The binder covered a largely helical face of an NTF2 fold domain-containing protein from Enterobacteriaceae, a surface that mixes charged, aliphatic and aromatic side chains and is bordered by loops. The binder was a nanobody (VHH) of 120 residues, numbered sequentially along the chain rather than by an antibody scheme. All structures and binding changes described here were predicted by computer, not measured in the lab.

Target sequence: MDFLVNSREMALELSYVYVKYIYGKEKAEFQKPYSITDDNAYWKIEGKKPETLGGNFTILIAKKDGQVLNVIHTK

Starting design: QVQLQESGGGLVQAGGSLRLSCAASGSILSELITDWDRQAPGKQRELVATISRFGFTAYADSVKGRFTISRDNAKNTVYLQMNSLKPEDTAVYYCNAERLLDVESSEEYWGQGTQVTVSS

Modelled complex:
């Protein structure tokens, strides 16, 4: 099976792009640095928890085609 | 030092088309994430279209199917093809480029903007 999103760098960049559209550019920047977990068929990317109010995002991106499988945010 | 120059804006009737260009000097756009943003009078700047270093594209819902972002690496230029233009597309359009660094910090560059006016 050929994966479109086959590197950590590609997954991180794609997640940043998606988060900008979902949450806006300010929040996408504010939660840097992102952490990333390599899970069999998808990448799991998480924003840094803020020191103040608010939670962080979690986004799951399919390796096969870059599709967003899930978006979760915490408070 | 990086400089971005937008061009291609103007006055166009609803239903028409324009192609915006963002030409760069001092950096290579294929090594950056490039966005088009727009700002209409009295409104907040909004993200319109993005092309990543790896060729992934994303669009605001309001422009999907009508706008296409592309990059010509030989000319070091990113384009926004805008079709089926509507009066609500009237805005100043800005080119923005960002280097996403390995340490999760980034460098960001903005152009001066180009006016797009869509008359009914």
């Amino acid at each position: 099976m050929d994966f479109l999103v086959n590197s950590r760098e590609m997954a991180l960049e794609l997640s940043y792009v998606y988060v900008k559209y979902i949450y806006g550019k300010e929040k996408a920047e504010f939660q840097k640095p992102y952490s990333i977990t390599d899970d069999n068929a998808y990448w799991k990317i998480e924003g840094k928890k803020p020191e103040t109010l608010g939670g962080n995002f979690t986004i799951l991106i399919a390796k096969k085609d870059g599709q967003v499988l899930n978006v979760i945010h915490t408070k | 030092q990086v400089q971005l120059q937008e061009s291609g804006g103007g006055l166009v009737q609803a239903g028409g088309s324009l192609r915006l260009s963002c030409a760069a000097s001092g950096s290579i756009l294929s090594e950056l994430i490039t966005d088009w943003d727009r700002q209409a009078p009295g409104k907040q700047r909004e993200l319109v279209a993005t092309i990543s270093r790896f060729g992934f594209t994303a669009y605001a819902d309001s422009v999907k199917g009508r706008f296409t972002i592309s990059r010509d690496n030989a000319k070091n230029t990113v384009y926004l093809q805008m079709n089926s233009l509507k009066p609500e597309d009237t805005a100043v359009y800005y080119c923005n480029a960002e280097r996403l660094l390995d340490v999760e910090s980034s460098e960001e560059y903005w152009g001066q903007g180009t006016q797009v006016t869509v008359s009914s």

In the starting model, CDR2 lay along the target from L4 to Y21, CDR1 met target E13, Y16 and K20, and CDR3 reached target Y16, K25 and K32. Each mutant was made from the best design so far and compared with it. Edits always refer to binder residues.

## Mutant 1: F54Y

F54Y was predicted to leave binding about the same and was not kept. In CDR2, F54 rested against target E9, M10 and E13. Tyrosine preserved the contacts with M10 and E13 but not E9, and its added hydroxyl brought no evident benefit.

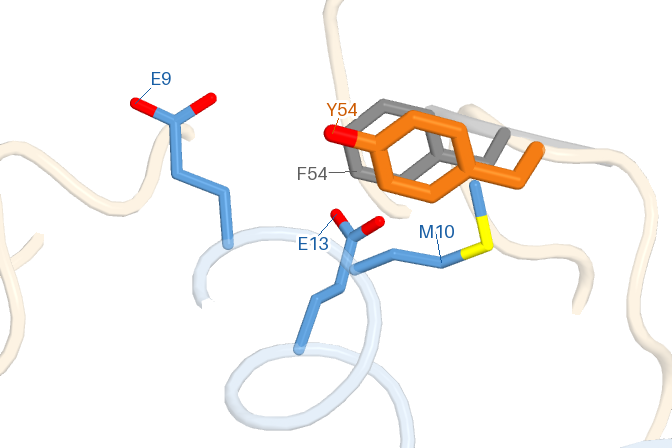
F54Y beside target E9, M10 and E13, with the old side chain in gray, the new one in orange and target residues in blue. In every panel, a dashed line is a polar contact in that particular model; the description keeps to bonds found in a majority of the models.

## Mutant 2: E104D

E104D was computed to be neutral, and glutamate stayed. This CDR3 side chain only grazed target K32, and the shorter aspartate made no lasting contact. The edit preserved the charge and apparently had little to disturb.

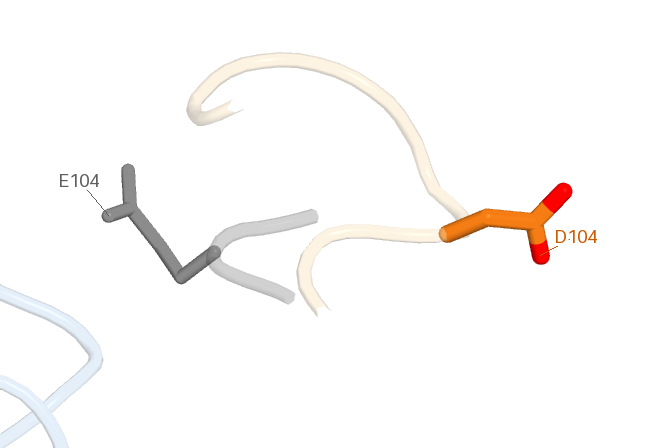
E104D, with the old binder overlaid on the new pose and no target residue near enough to draw.

## Mutant 3: F54N

F54N was predicted to diminish binding sharply and was discarded. The phenyl ring had covered target E9, M10 and E13, whereas the asparagine mutant could not be placed reliably on the target. Since tyrosine was tolerated, the position probably needed a broad aromatic surface that a small amide could not supply.

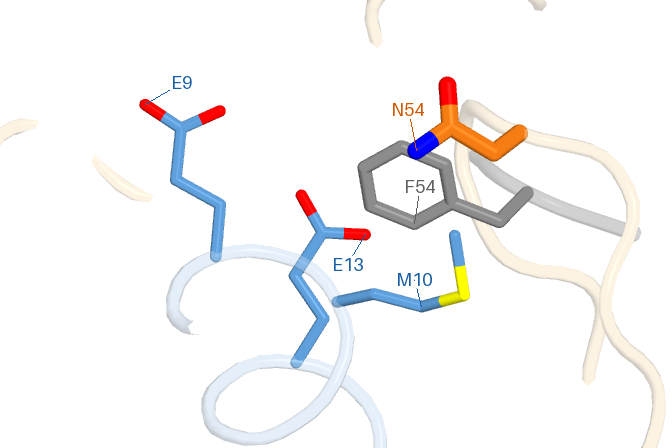
F54N with target E9, M10 and E13.

## Mutant 4: Y59V

Y59V was computed to be strongly unfavorable and was dropped. Y59, in CDR2, only brushed target Y21, yet valine left the binding mode uncertain. So marginal a contact did not explain the loss, which may have arisen within the nanobody itself.

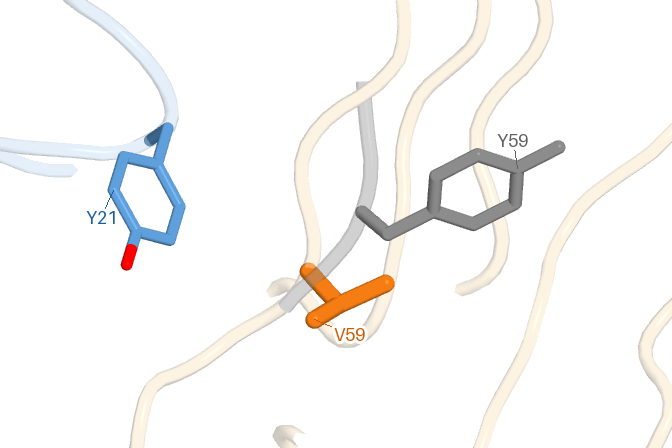
Y59V with target Y21.

## Mutant 5: D35T

D35T was predicted to diminish binding, so aspartate was retained. In CDR1, D35 formed a salt bridge with target K20, while threonine had no persistent partner. Hydrogen bonds from binder S52 to target E13 and from the binder A58 backbone to target Y21 also disappeared. Leaving the lysine without a polar partner at this position may have loosened the wider interface.

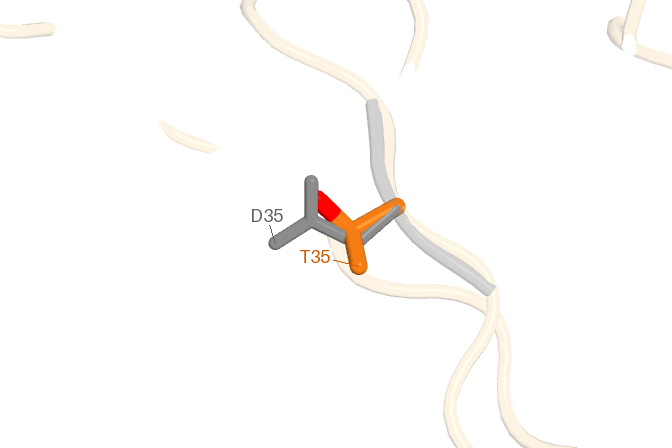
D35T, with the old binder overlaid on the new pose and no target residue within drawing range.

## Mutant 6: A58I

A58I was predicted to boost binding and became the best design so far. Alanine at this CDR2 position touched only target Y21, through packing and a backbone hydrogen bond. Isoleucine kept both and extended to target V17 and Y18, while binder I33 also gained contact with V17. The larger nonpolar side chain probably filled space over a hydrophobic patch, outweighing the loss of contact between binder S52 and target E13.

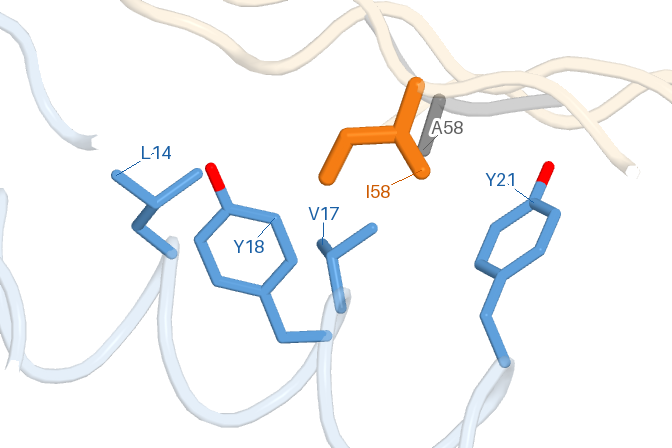
A58I among target L14, V17, Y18 and Y21.

## Mutant 7: D102E

D102E was computed to be favorable and was carried forward with A58I. The CDR3 aspartate had no stable contact, but glutamate formed a salt bridge with target R8 and lay against target L12. Binder L100 also reached L12, the binder L101 backbone hydrogen-bonded to target K32, and binder S52 regained its hydrogen bond to target E13. With the charge unchanged, the extra methylene probably supplied the reach needed to seat this part of the loop.

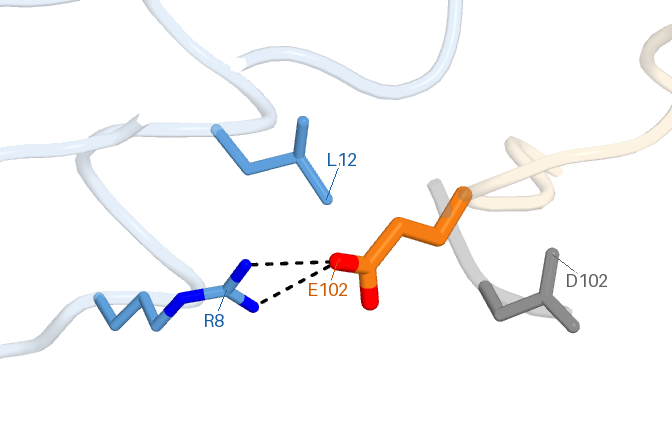
D102E with target R8 and L12.

## Mutant 8: L100I

L100I was computed to be unfavorable and was not adopted. Leucine in CDR3 spanned target L12, E13 and Y16, whereas isoleucine missed L12. Binder E102 also lost its salt bridge to target R8, and binder I33 and I58 lost their packing against target Y16 and Y21, respectively. The two side chains are equal in size, so branching closer to the backbone probably spoiled the fit.

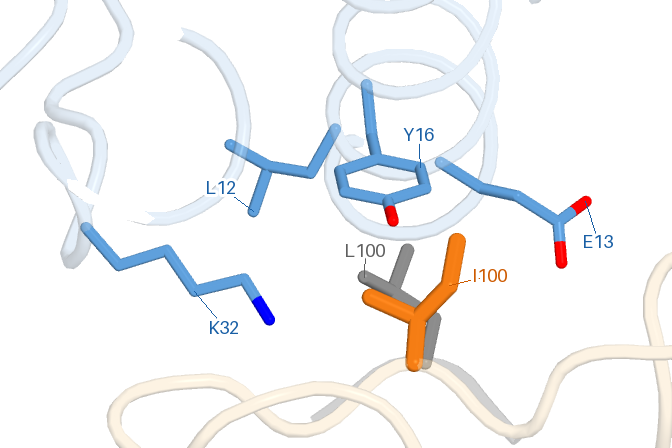
L100I with target L12, E13, Y16 and K32.

## Mutant 9: D35Q

Predicted binding was essentially unchanged by D35Q, and aspartate remained. Glutamine replaced the salt bridge to target K20 with a hydrogen bond. Together with the threonine result, this suggested that a polar group able to reach the lysine mattered more than a negative charge.

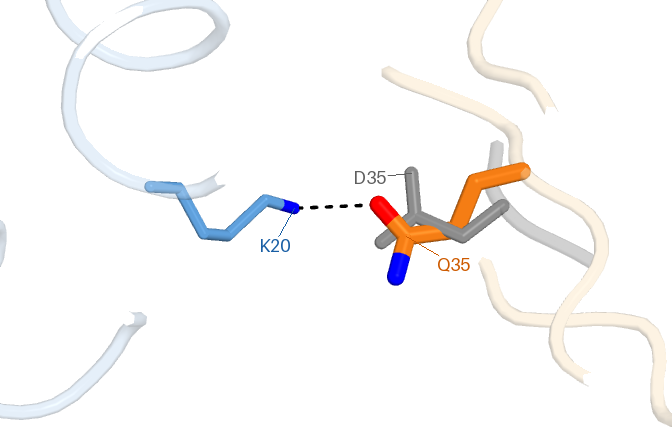
D35Q with target K20.

## Mutant 10: V103T

V103T was computed to be neutral and was set aside. The CDR3 valine skimmed target K32 and P33, and the similarly shaped threonine settled against P33. Its hydroxyl gained no hydrogen bond to the target, consistent with a peripheral position.

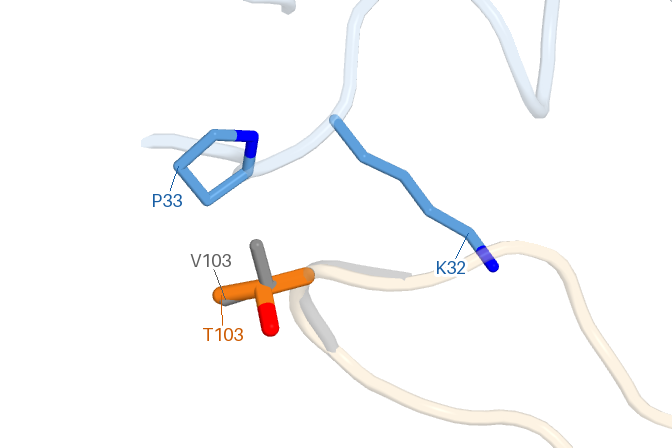
V103T beside target K32 and P33.

## Mutant 11: I33F

I33F was predicted to diminish binding greatly, and isoleucine stayed. Both side chains contacted target E13, Y16 and V17 from CDR1, so the contacts alone did not account for the drop. One possibility was that the rigid ring was too bulky for this central site against the helix.

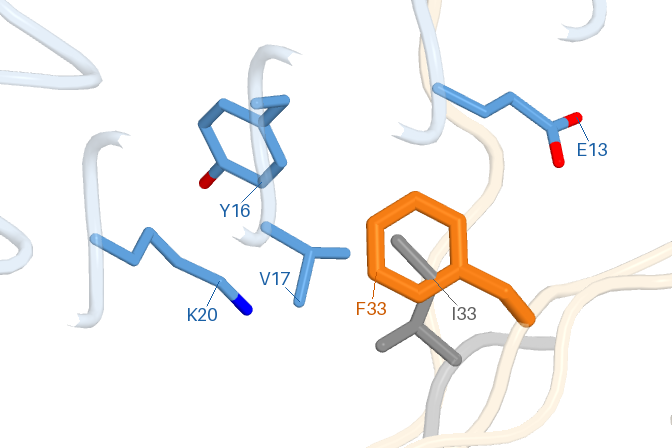
I33F with target E13, Y16, V17 and K20.

## Mutant 12: S52T

S52T was predicted to boost binding and joined A58I and D102E in the best design so far. In CDR2, serine both touched and hydrogen-bonded to target E13. Threonine kept only the packing, while binder I58 gained contact with target L14. The added methyl may have settled CDR2 more snugly on the helix, making the hydrogen bond dispensable.

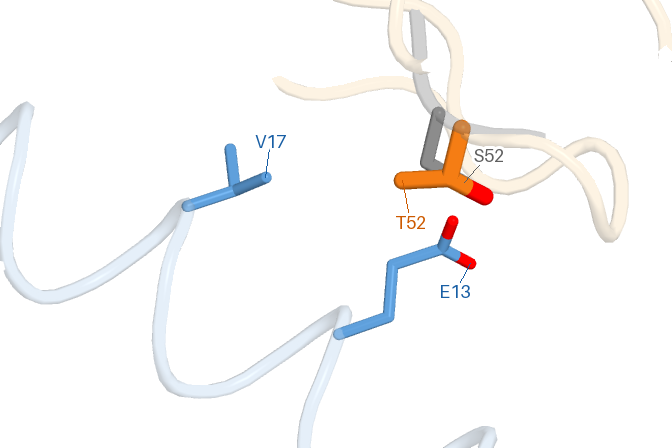
S52T with target E13 and V17.

## Mutant 13: F54Y

Repeated on the updated design, F54Y was again computed to be neutral and was not kept. This time tyrosine preserved the contacts with target E9, M10 and E13 and added a hydrogen bond to E9. Such a bond may have gained little because water competes for the same groups.

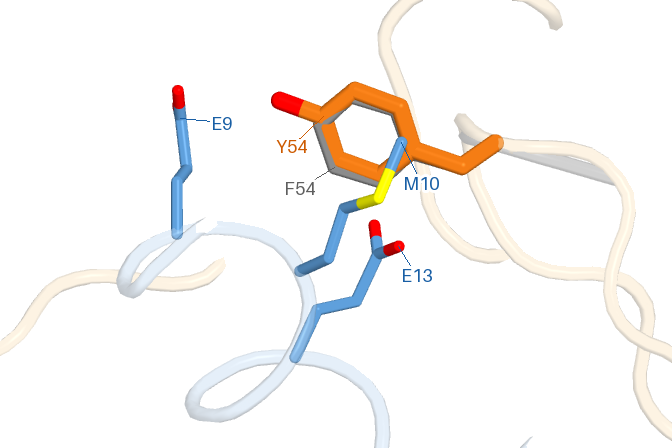
F54Y with target E9, M10 and E13.

## Mutant 14: S106Y

S106Y made no appreciable difference to predicted binding, so serine remained. The CDR3 serine hydrogen-bonded to target Y16, E29 and K32, whereas tyrosine held no steady partner. Binder E104 lost its backbone hydrogen bond to target K32 but came to rest against E29. Binder F54 gained a backbone hydrogen bond to target E13, and binder F56 reached target M10. These gains may have offset the losses, or the serine's bonds may have contributed little.

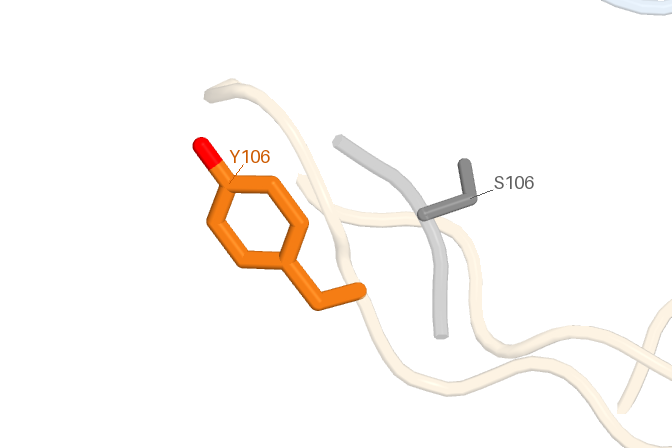
S106Y, with the old binder overlaid on the new pose and no target residue close enough to show.

## Mutant 15: I33N

I33N was computed to be unfavorable and was rejected. Isoleucine sat against target E13, Y16 and V17, while asparagine only grazed V17 and K20. Binder T52 lost its packing and R53 its backbone hydrogen bond to target E13, and binder E98 no longer packed against target Y16. With the phenylalanine result, this pointed to a site suited to a nonpolar side chain of moderate size.

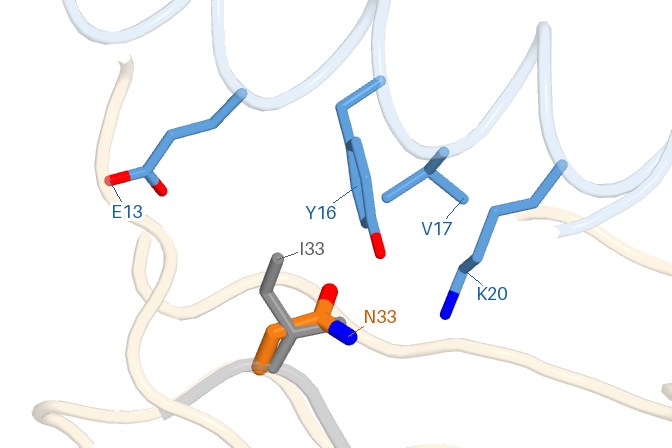
I33N with target E13, Y16, V17 and K20.

## Mutant 16: T50P

T50P was predicted to diminish binding and was not carried forward. In CDR2, threonine touched target V17 and Y21 and hydrogen-bonded to Y21 through both side chain and backbone. Proline kept only the V17 contact. The backbone hydrogen bonds from binder A49 and I58 to Y21 vanished too, as did the I58 contact with target L14. Proline lacks both a hydroxyl and a backbone NH, and it probably also distorted the strand that held Y21.

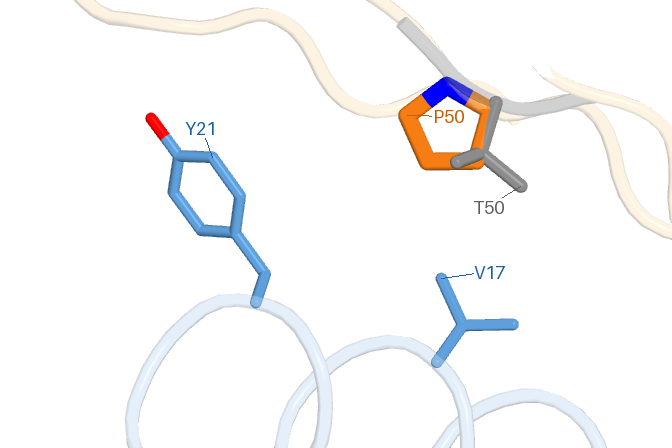
T50P with target V17 and Y21.

## Mutant 17: V103T

On the design now carrying S52T, V103T again left predicted binding about level, and valine was retained. As before, light contact with target K32 and P33 gave way to packing against P33, apparently with little consequence.

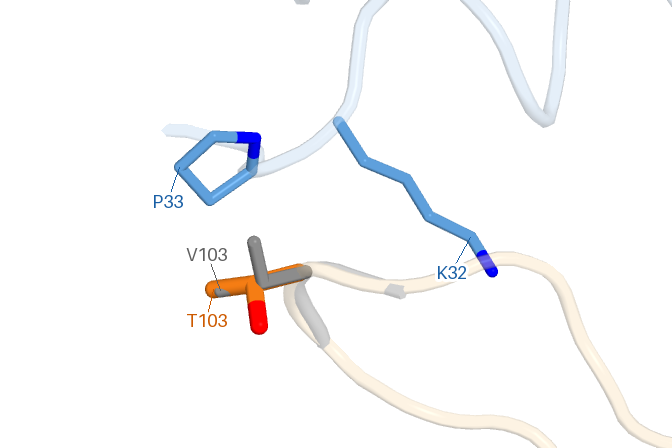
V103T with target K32 and P33.

## Mutant 18: Y59Q

Y59Q was computed to be neutral and was not adopted. Like tyrosine, glutamine only brushed target Y21, although binder I58 lost contact with target L14. An aromatic ring therefore seemed unnecessary here. The earlier valine result may instead have reflected its short, branched shape, though it was obtained on a different background.

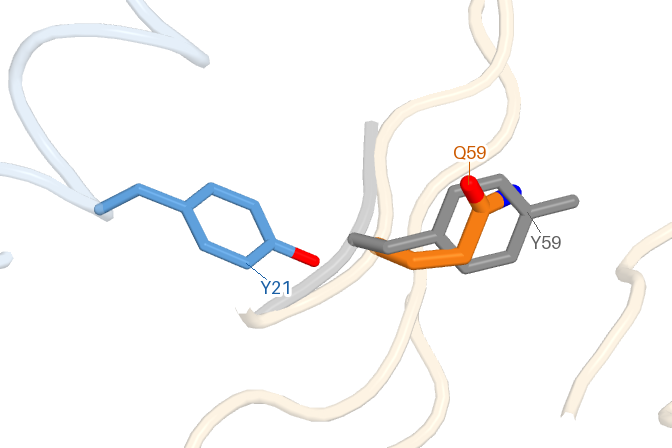
Y59Q with target Y21.

## Final design

The best design overall was S52T+A58I+D102E. It was predicted to bind far better than the starting design, and its interface was modelled with confidence. Binder E102 still lay against target L12, but its salt bridge to R8 was absent from the final model, leaving that pairing uncertain.

Final sequence: QVQLQESGGGLVQAGGSLRLSCAASGSILSELITDWDRQAPGKQRELVATITRFGFTIYADSVKGRFTISRDNAKNTVYLQMNSLKPEDTAVYYCNAERLLEVESSEEYWGQGTQVTVSS

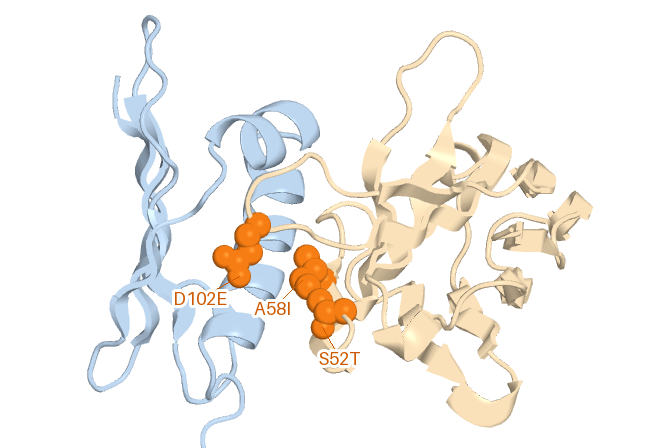
The whole final complex, with the target in pale blue, the binder in pale orange and side chains that differ from the start as orange spheres.

## What the predictions favored

The predictions favored close, well-shaped packing along the target helix from E9 to Y21. On the binder, this meant isoleucine at 33 against target E13, Y16 and V17, isoleucine at 58 over L14, V17, Y18 and Y21, and leucine at 100 across L12, E13 and Y16. Position 54 called for an aromatic ring over target M10. Threonine at 52 and glutamate at 102 were each preferred to a similar residue one carbon smaller.

Among polar contacts, the models favored threonine at 50, with the surrounding backbone bonded to target Y21, and aspartate or glutamine at 35 to meet target K20. Binder R53 paired with target E9 and E13, and binder E108 with target K25, but neither was varied. Binder positions 103, 104 and 106 tolerated the edits tried without predicted gain.

The edits to avoid, by these predictions, were phenylalanine or asparagine at 33, threonine at 35, proline at 50, asparagine at 54, valine at 59 and isoleucine at 100. Overall, modest extensions that added packing against the helix did more for predicted binding than an extra hydroxyl at the edge of the interface.